# Fitting a minibinder to the oily, charged helices of RsbRD

How does a small protein cover a greasy surface studded with charges? Leucine, methionine and phenylalanine side chains favor burial, while the acidic and basic groups beside them need partners to replace any water they lose. That is the problem at this helical site on the RsbT co-antagonist protein RsbRD N-terminal domain-containing protein from Listeriaceae.

Target sequence: MSSVMRFLSDHTEEAVDYWISTYYVTSEEYQARKYTPGYIDAHRKETITLLKLALLNEESIPTNAKSMGEDRYDMQTSFKDALTSHMSFYRAMNEFLIIHYTKRTFFCVEEEFLDALLKLRKYEAASMEQLIAGYTMQEGLEAPTA

Starting 75-residue minibinder: MSENEKQVEEALEELREFLDELREEIRERGVPDKIALVALGVNEVENIAKDYPNPDVARALMEELDAFLEEVRSA

Modelled complex:
């Protein structure tokens, strides 16, 4: 695990809270569920857990992302909202790391930092494919083919 | 051409116009802060993707961005 990914792993709660306050707060899901007791807090905790697992073992990403897609469909989150929130999550991780790199909260050479940002792009792509697969599989089960 | 294919081409055209502007900036002034270029690219992909809630669009935009970021890294 790179020093950048270790930093993110040690600060997952703060990083997820940055995403929530910056991007997730404007999502359809958040707006629909913000008054549902425990919903946002449970989603936050799950997101923190899944981020930690992805950073510890990237091989967990496909299964967990597929489950997330299934859950979003089951919770009646629109596909647009689920996809937008997925992409904004990785945007938020990117921004969180850049903020702290610029503030010198941790140290690494620029090439190592760029490598980490590019690795997050790969995580986003892999997880996006599985999110889509989970969402569309669940949607297909409720809309039987002719 | 399918509606999905039309959306993908339209979204890619938007991203490519943006990335070409960045490439011209780089050509004129040299490579600026590479980290800033990553942030700008990621932001633009999201802004475009919001207008095209289509998994084929998201996939294509991320592939195009990844190619650009590898180009930036190696410059």

Every structure here is computed, and every effect on binding is predicted from those models rather than measured. Each trial makes substitutions in the working design, the best binder so far, and is compared with it.

## The acidic patch and the hydrophobic face

Q: What does p.Arg73Glu do at the end of binder helix 3?

A: It is predicted to be very harmful. Arg73 forms salt bridges with target Glu111 and Asp115 and rests against Leu118, whereas the variant cannot be placed reliably. Glutamate probably turns attraction to this acidic patch into repulsion.

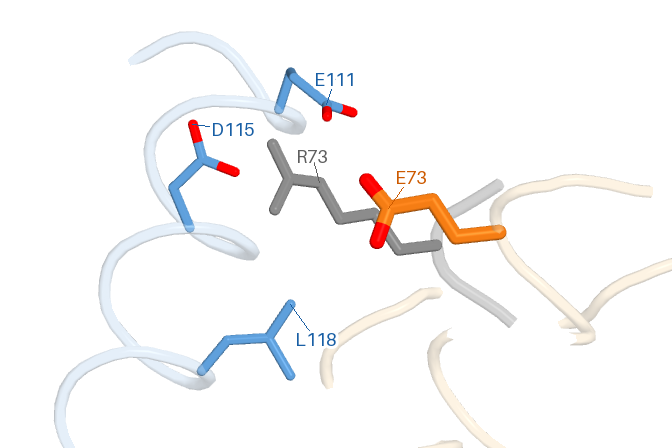
Overlay of p.Arg73Glu on the earlier pose, with the old side chain gray, the new one orange, and target Glu111, Asp115 and Leu118 blue. These views use one predicted model apiece and draw its polar contacts as dashes; the description keeps to bonds found in a majority of the models.

Q: What about p.Ile35Glu + p.Arg73Glu, which also alters helix 2?

A: The modelled interface deteriorates sharply. Ile35 originally nestles against target Ile98, Tyr101 and Phe113, and the variant has no dependable pose. A carboxylate should suit those neighbors poorly, but p.Arg73Glu alone could explain the result.

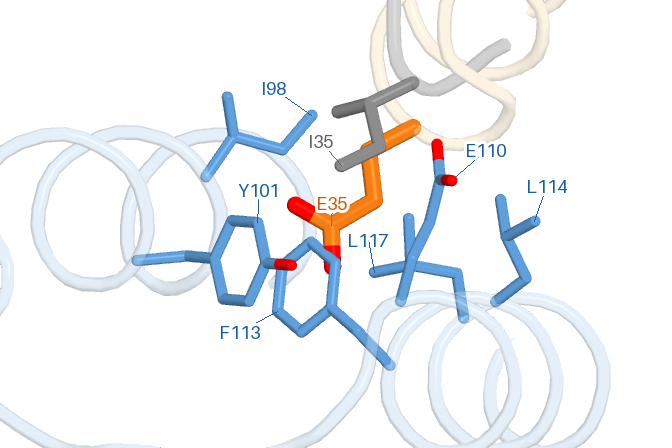
Overlay of p.Ile35Glu on the earlier pose, near target Ile98, Tyr101 and Phe113.

Q: Does p.Ala58Ser in helix 3 make a difference?

A: It is predicted to be harmless, with no gain to carry forward. Serine keeps alanine's contact with target Met128 and also reaches Met87, suggesting that either small side chain fits.

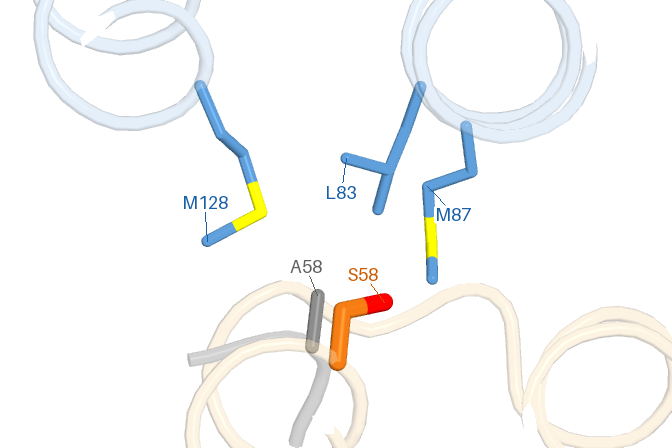
Binder p.Ala58Ser beside target Leu83, Met87 and Met128.

Q: How does p.Val38Ile in helix 2 fare?

A: Predicted binding is about the same, so the starting sequence remains the working design. Both of these branched hydrophobic side chains lie against target Leu117.

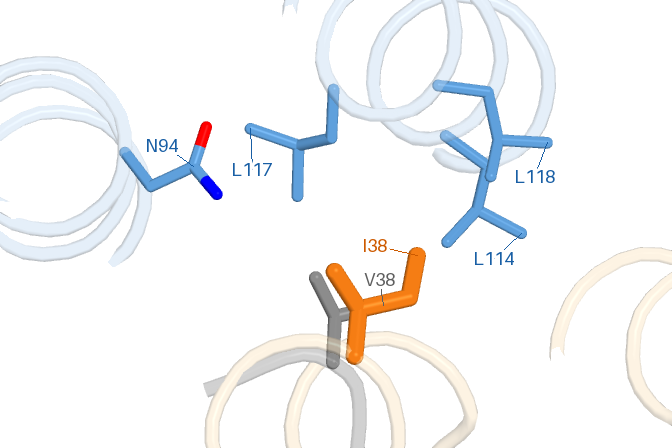
Binder p.Val38Ile with target Asn94, Leu114, Leu117 and Leu118.

## Helix 2 opposite target Arg91

Q: What follows from p.Glu46Ile + p.Lys50Pro, farther along helix 2?

A: This is a far poorer predicted binder, with no convincing placement. Glu46 had made a salt bridge with target Arg91 and a hydrogen bond to the Ser88 backbone, while Lys50 had touched target Thr84. Proline may disrupt the helix, though the pairing hides each substitution's share.

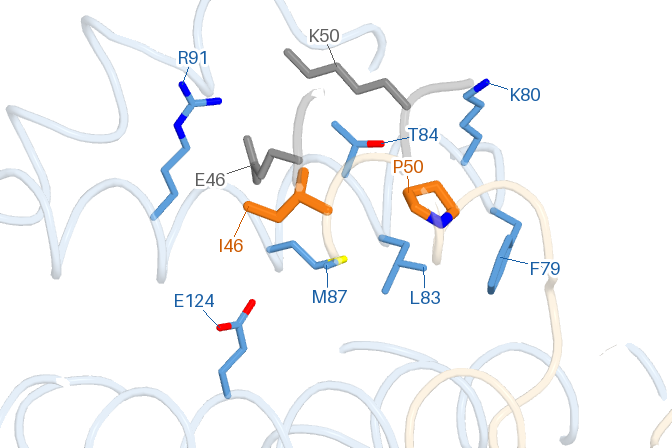
Binder p.Glu46Ile + p.Lys50Pro with target residues including Thr84, Met87 and Arg91.

Q: And p.Val38Ile + p.Glu46Gly in the same helix?

A: The modelled interface improves, and both substitutions enter the working design. Ile38 still meets target Leu117. Gly46 gives up glutamate's polar contacts and only grazes target Arg91, which now hydrogen-bonds to binder Asn47. Since p.Val38Ile alone was neutral, glycine is the likelier contributor, perhaps by making room for that rearrangement.

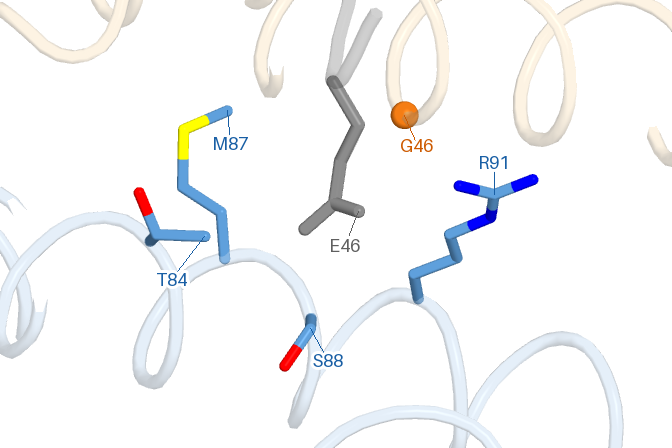
Binder p.Glu46Gly opposite target Thr84, Met87, Ser88 and Arg91.

Q: What happens when p.Ala39Tyr + p.Asn47Trp adds aromatic rings to helix 2?

A: The pair is predicted to impair binding greatly. Ala39's contact with target Ile98 and Asn47's hydrogen bond to target Arg91 disappear. Tyr39 merely brushes target Arg91, Asn94 and Glu95, and Trp47 skims target Met87. The binder shifts, possibly to accommodate bulk that finds no snug fit.

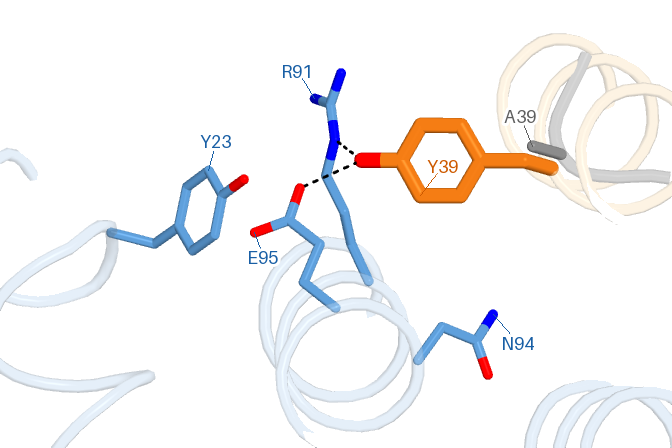
Binder p.Ala39Tyr near target Tyr23, Arg91, Asn94 and Glu95, with the old binder overlaid on the new pose.

## Helix 3, the adjoining loop and their neighbors

Q: What is the effect of p.Glu70Pro in helix 3?

A: The modelled interface deteriorates severely. Glu70 only grazes target Leu118, and proline makes no lasting contact. Elsewhere, binder Leu69 loses target Arg121 and binder Ile38 loses target Leu117. Proline lacks the backbone NH that helices use for hydrogen bonding, so distortion is a plausible cause.

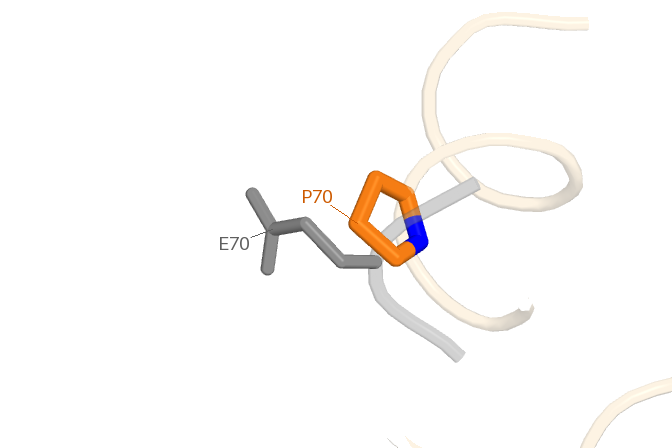
Binder p.Glu70Pro, with the old binder overlaid on the new pose and no target residue near enough to draw.

Q: How does p.Lys50Ala + p.Met62Asn, spanning helices 2 and 3, turn out?

A: It gives a better predicted binder and becomes the working design. Ala50 removes a positive charge near target Arg91 and lightly touches Phe79, Lys80 and Leu83. Where Met62 lay against target Glu124, Ala125 and Met128, Asn62 retains Ala125 and hydrogen-bonds to target Arg121.

The pose shifts, bringing binder Ile35 onto target Leu117 and binder Ile38 onto target Leu118. Reduced repulsion and new polar pairing could both contribute.

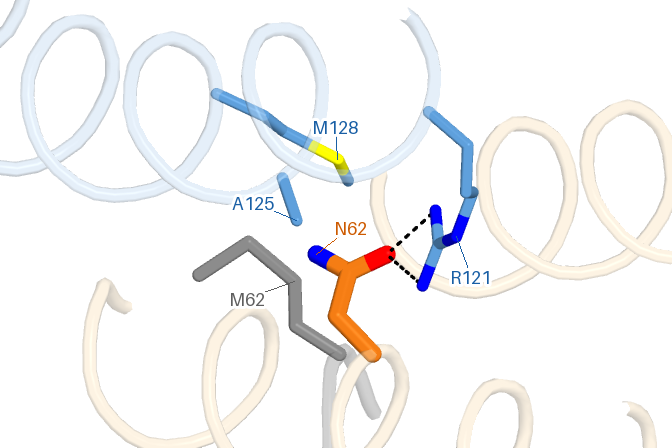
Binder p.Met62Asn with target Arg121, Ala125 and Met128, the old binder overlaid on the new pose.

Q: What comes of p.Ile35Ser + p.Pro53Asp, in helix 2 and the following loop?

A: The combination is predicted to be very harmful. Ser35 touches target Ile98 but loses isoleucine's contacts with Phe113 and Leu117. Asp53 stays against target Phe79, yet brings a negative charge close to target Glu139. Lost hydrophobic burial, repulsion or both may be responsible.

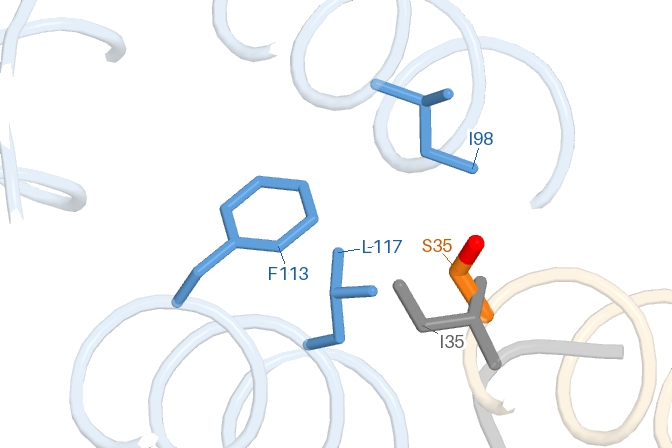
Binder p.Ile35Ser among target Ile98, Phe113 and Leu117.

Q: What does p.Val45Asn + p.Asp66Glu do across helices 2 and 3?

A: It is predicted to impair binding severely. Val45 had covered target Met128 and Asp66 had formed a salt bridge with target Arg121, but no trustworthy pose remains. An amide may suit methionine poorly, or the longer acid may misalign the bridge.

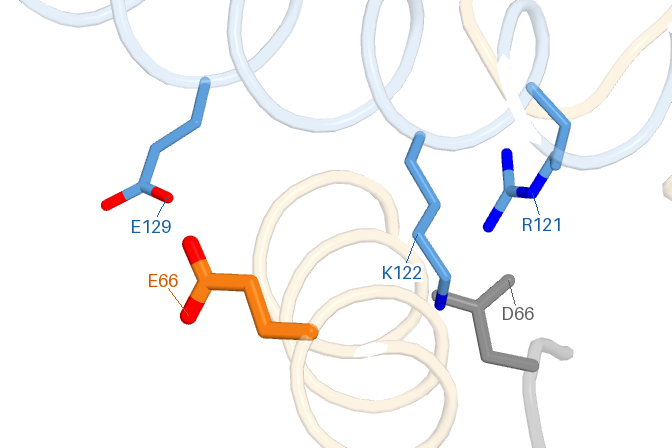
Overlay of p.Asp66Glu on the earlier pose, with target Arg121, Lys122 and Glu129.

Q: How about p.Asn4Thr + p.Pro53Gln, in helix 1 and the loop before helix 3?

A: The result is a poorer predicted binder. Position 4 has no steady target contact in either form. Gln53 keeps target Phe79, adds Tyr135, and hydrogen-bonds to Thr136 and Glu139. These gains do not explain the decline.

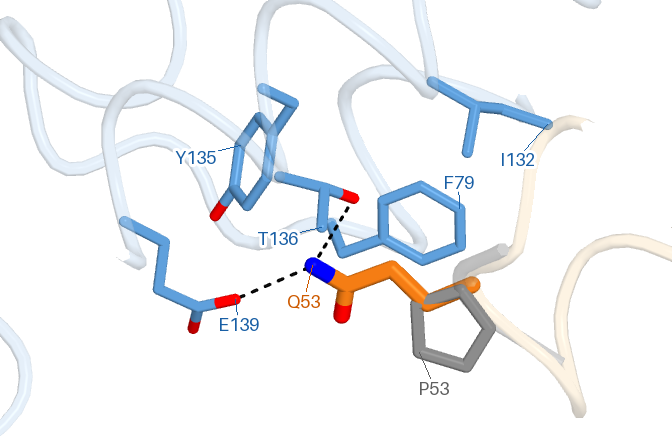
Binder p.Pro53Gln beside target Phe79, Tyr135, Thr136 and Glu139.

Q: Does p.Asp66Asn in helix 3 change the picture?

A: The modelled interface deteriorates greatly. The salt bridge to target Arg121 becomes a hydrogen bond, and the binder moves, taking Ile35 off target Leu117 and Ile38 off target Leu118. Because aspartate and asparagine are similar in size, the negative charge appears to matter.

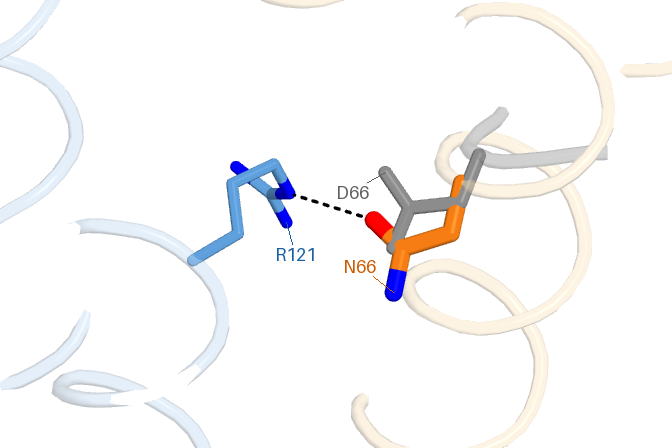
Binder p.Asp66Asn and target Arg121, with the old binder overlaid on the new pose.

## Around target Leu118 and Arg121

Q: What happens with p.Val42Ser in the middle of helix 2?

A: It is predicted to be helpful and joins the working design. Valine rested against target Glu124, whereas serine hydrogen-bonds to target Arg121. Binder Ile38 gains contacts with target Leu117 and Arg121, although binder Asn62 loses part of its hold on that arginine. A small hydroxyl plausibly suits these charged surroundings better than a hydrocarbon.

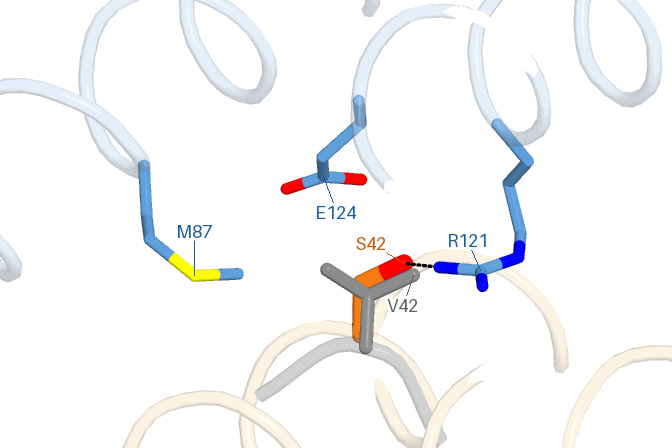
Binder p.Val42Ser with target Met87, Arg121 and Glu124.

Q: And p.Ile38Arg, a helical turn away?

A: This substitution is predicted to impair binding. Isoleucine fits against target Leu117, Leu118 and Arg121, but arginine finds no stable partner, and binder Ser42 loses its hydrogen bond. A long cation probably sits badly among leucines and another arginine.

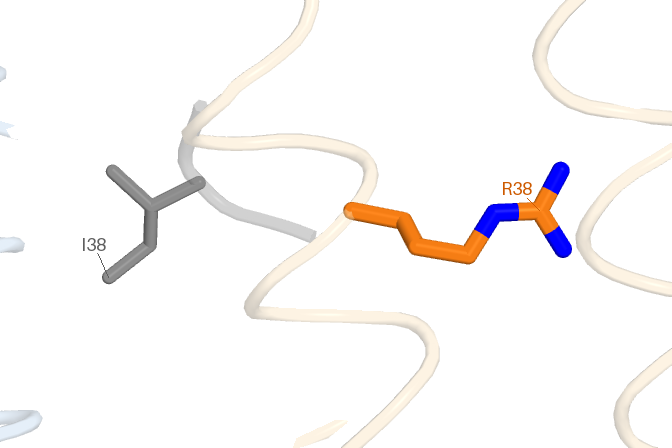
Binder p.Ile38Arg, with the old binder overlaid on the new pose and no target residue within drawing range.

Q: How does p.Gly46Phe + p.Arg73His fare in helices 2 and 3?

A: Predicted binding is essentially unchanged, and the working design stays as it is. Phe46 settles against target Leu83, Thr84 and Met87, where glycine made little contact. His73 keeps target Leu118 but loses the salt bridges to Glu111 and Asp115. A gain may offset a loss, but neither substitution is tested alone.

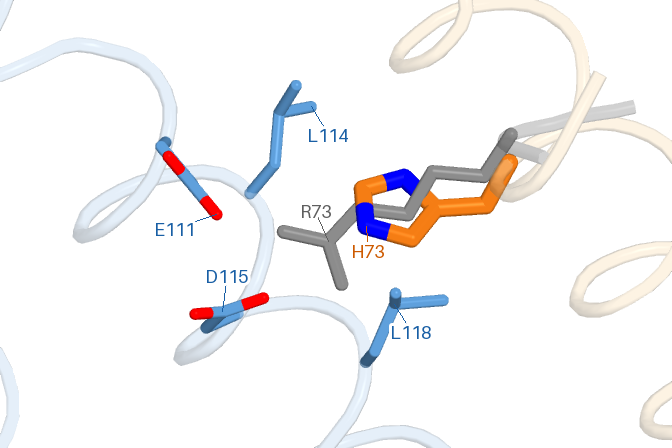
Binder p.Arg73His near target Glu111, Leu114, Asp115 and Leu118.

## The whole interface

The best design carries p.Val38Ile + p.Val42Ser + p.Glu46Gly + p.Lys50Ala + p.Met62Asn. It is a far better predicted binder than the start, with a confidently modelled interface.

Final sequence: MSENEKQVEEALEELREFLDELREEIRERGVPDKIALIALGSNEVGNIAADYPNPDVARALNEELDAFLEEVRSA

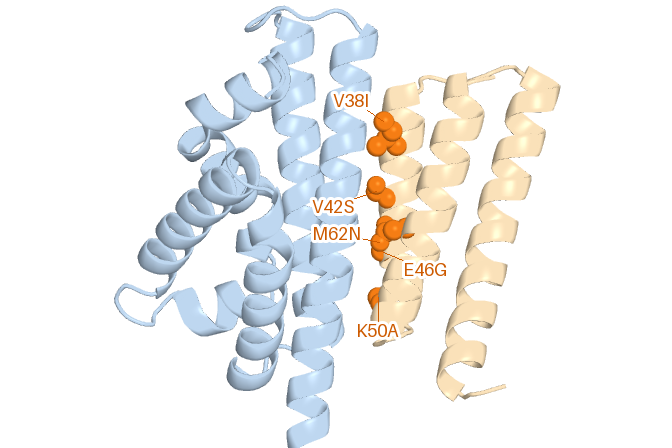
The final complex, with the target pale blue, the binder pale orange and side chains that differ from the start as orange spheres.

The predictions favor hydrophobic side chains at binder positions 35 and 38, covering target Ile98, Phe113, Leu117 and Leu118. Binder Val45 and Ala58 extend this packing to target Met128, Pro53 to target Phe79, and Leu69 to target Leu118.

Around target Arg121, they favor compact polar partners: serine at 42, aspartate at 66, and asparagine at 62, the last tested only alongside Ala50. Binder Arg73 complements target Glu111 and Asp115, though histidine is tolerated together with Phe46. Binder Arg59, never varied, pairs with target Glu129. Position 46 appears not to need a salt bridge.

The predictions argue against an acid at 73, arginine at 38, loss of the charge at 66, and proline within the contacting helices. On the weaker evidence of paired substitutions, they also disfavor polar residues at 35, 45 and 53, and large aromatic rings at 39 and 47 together.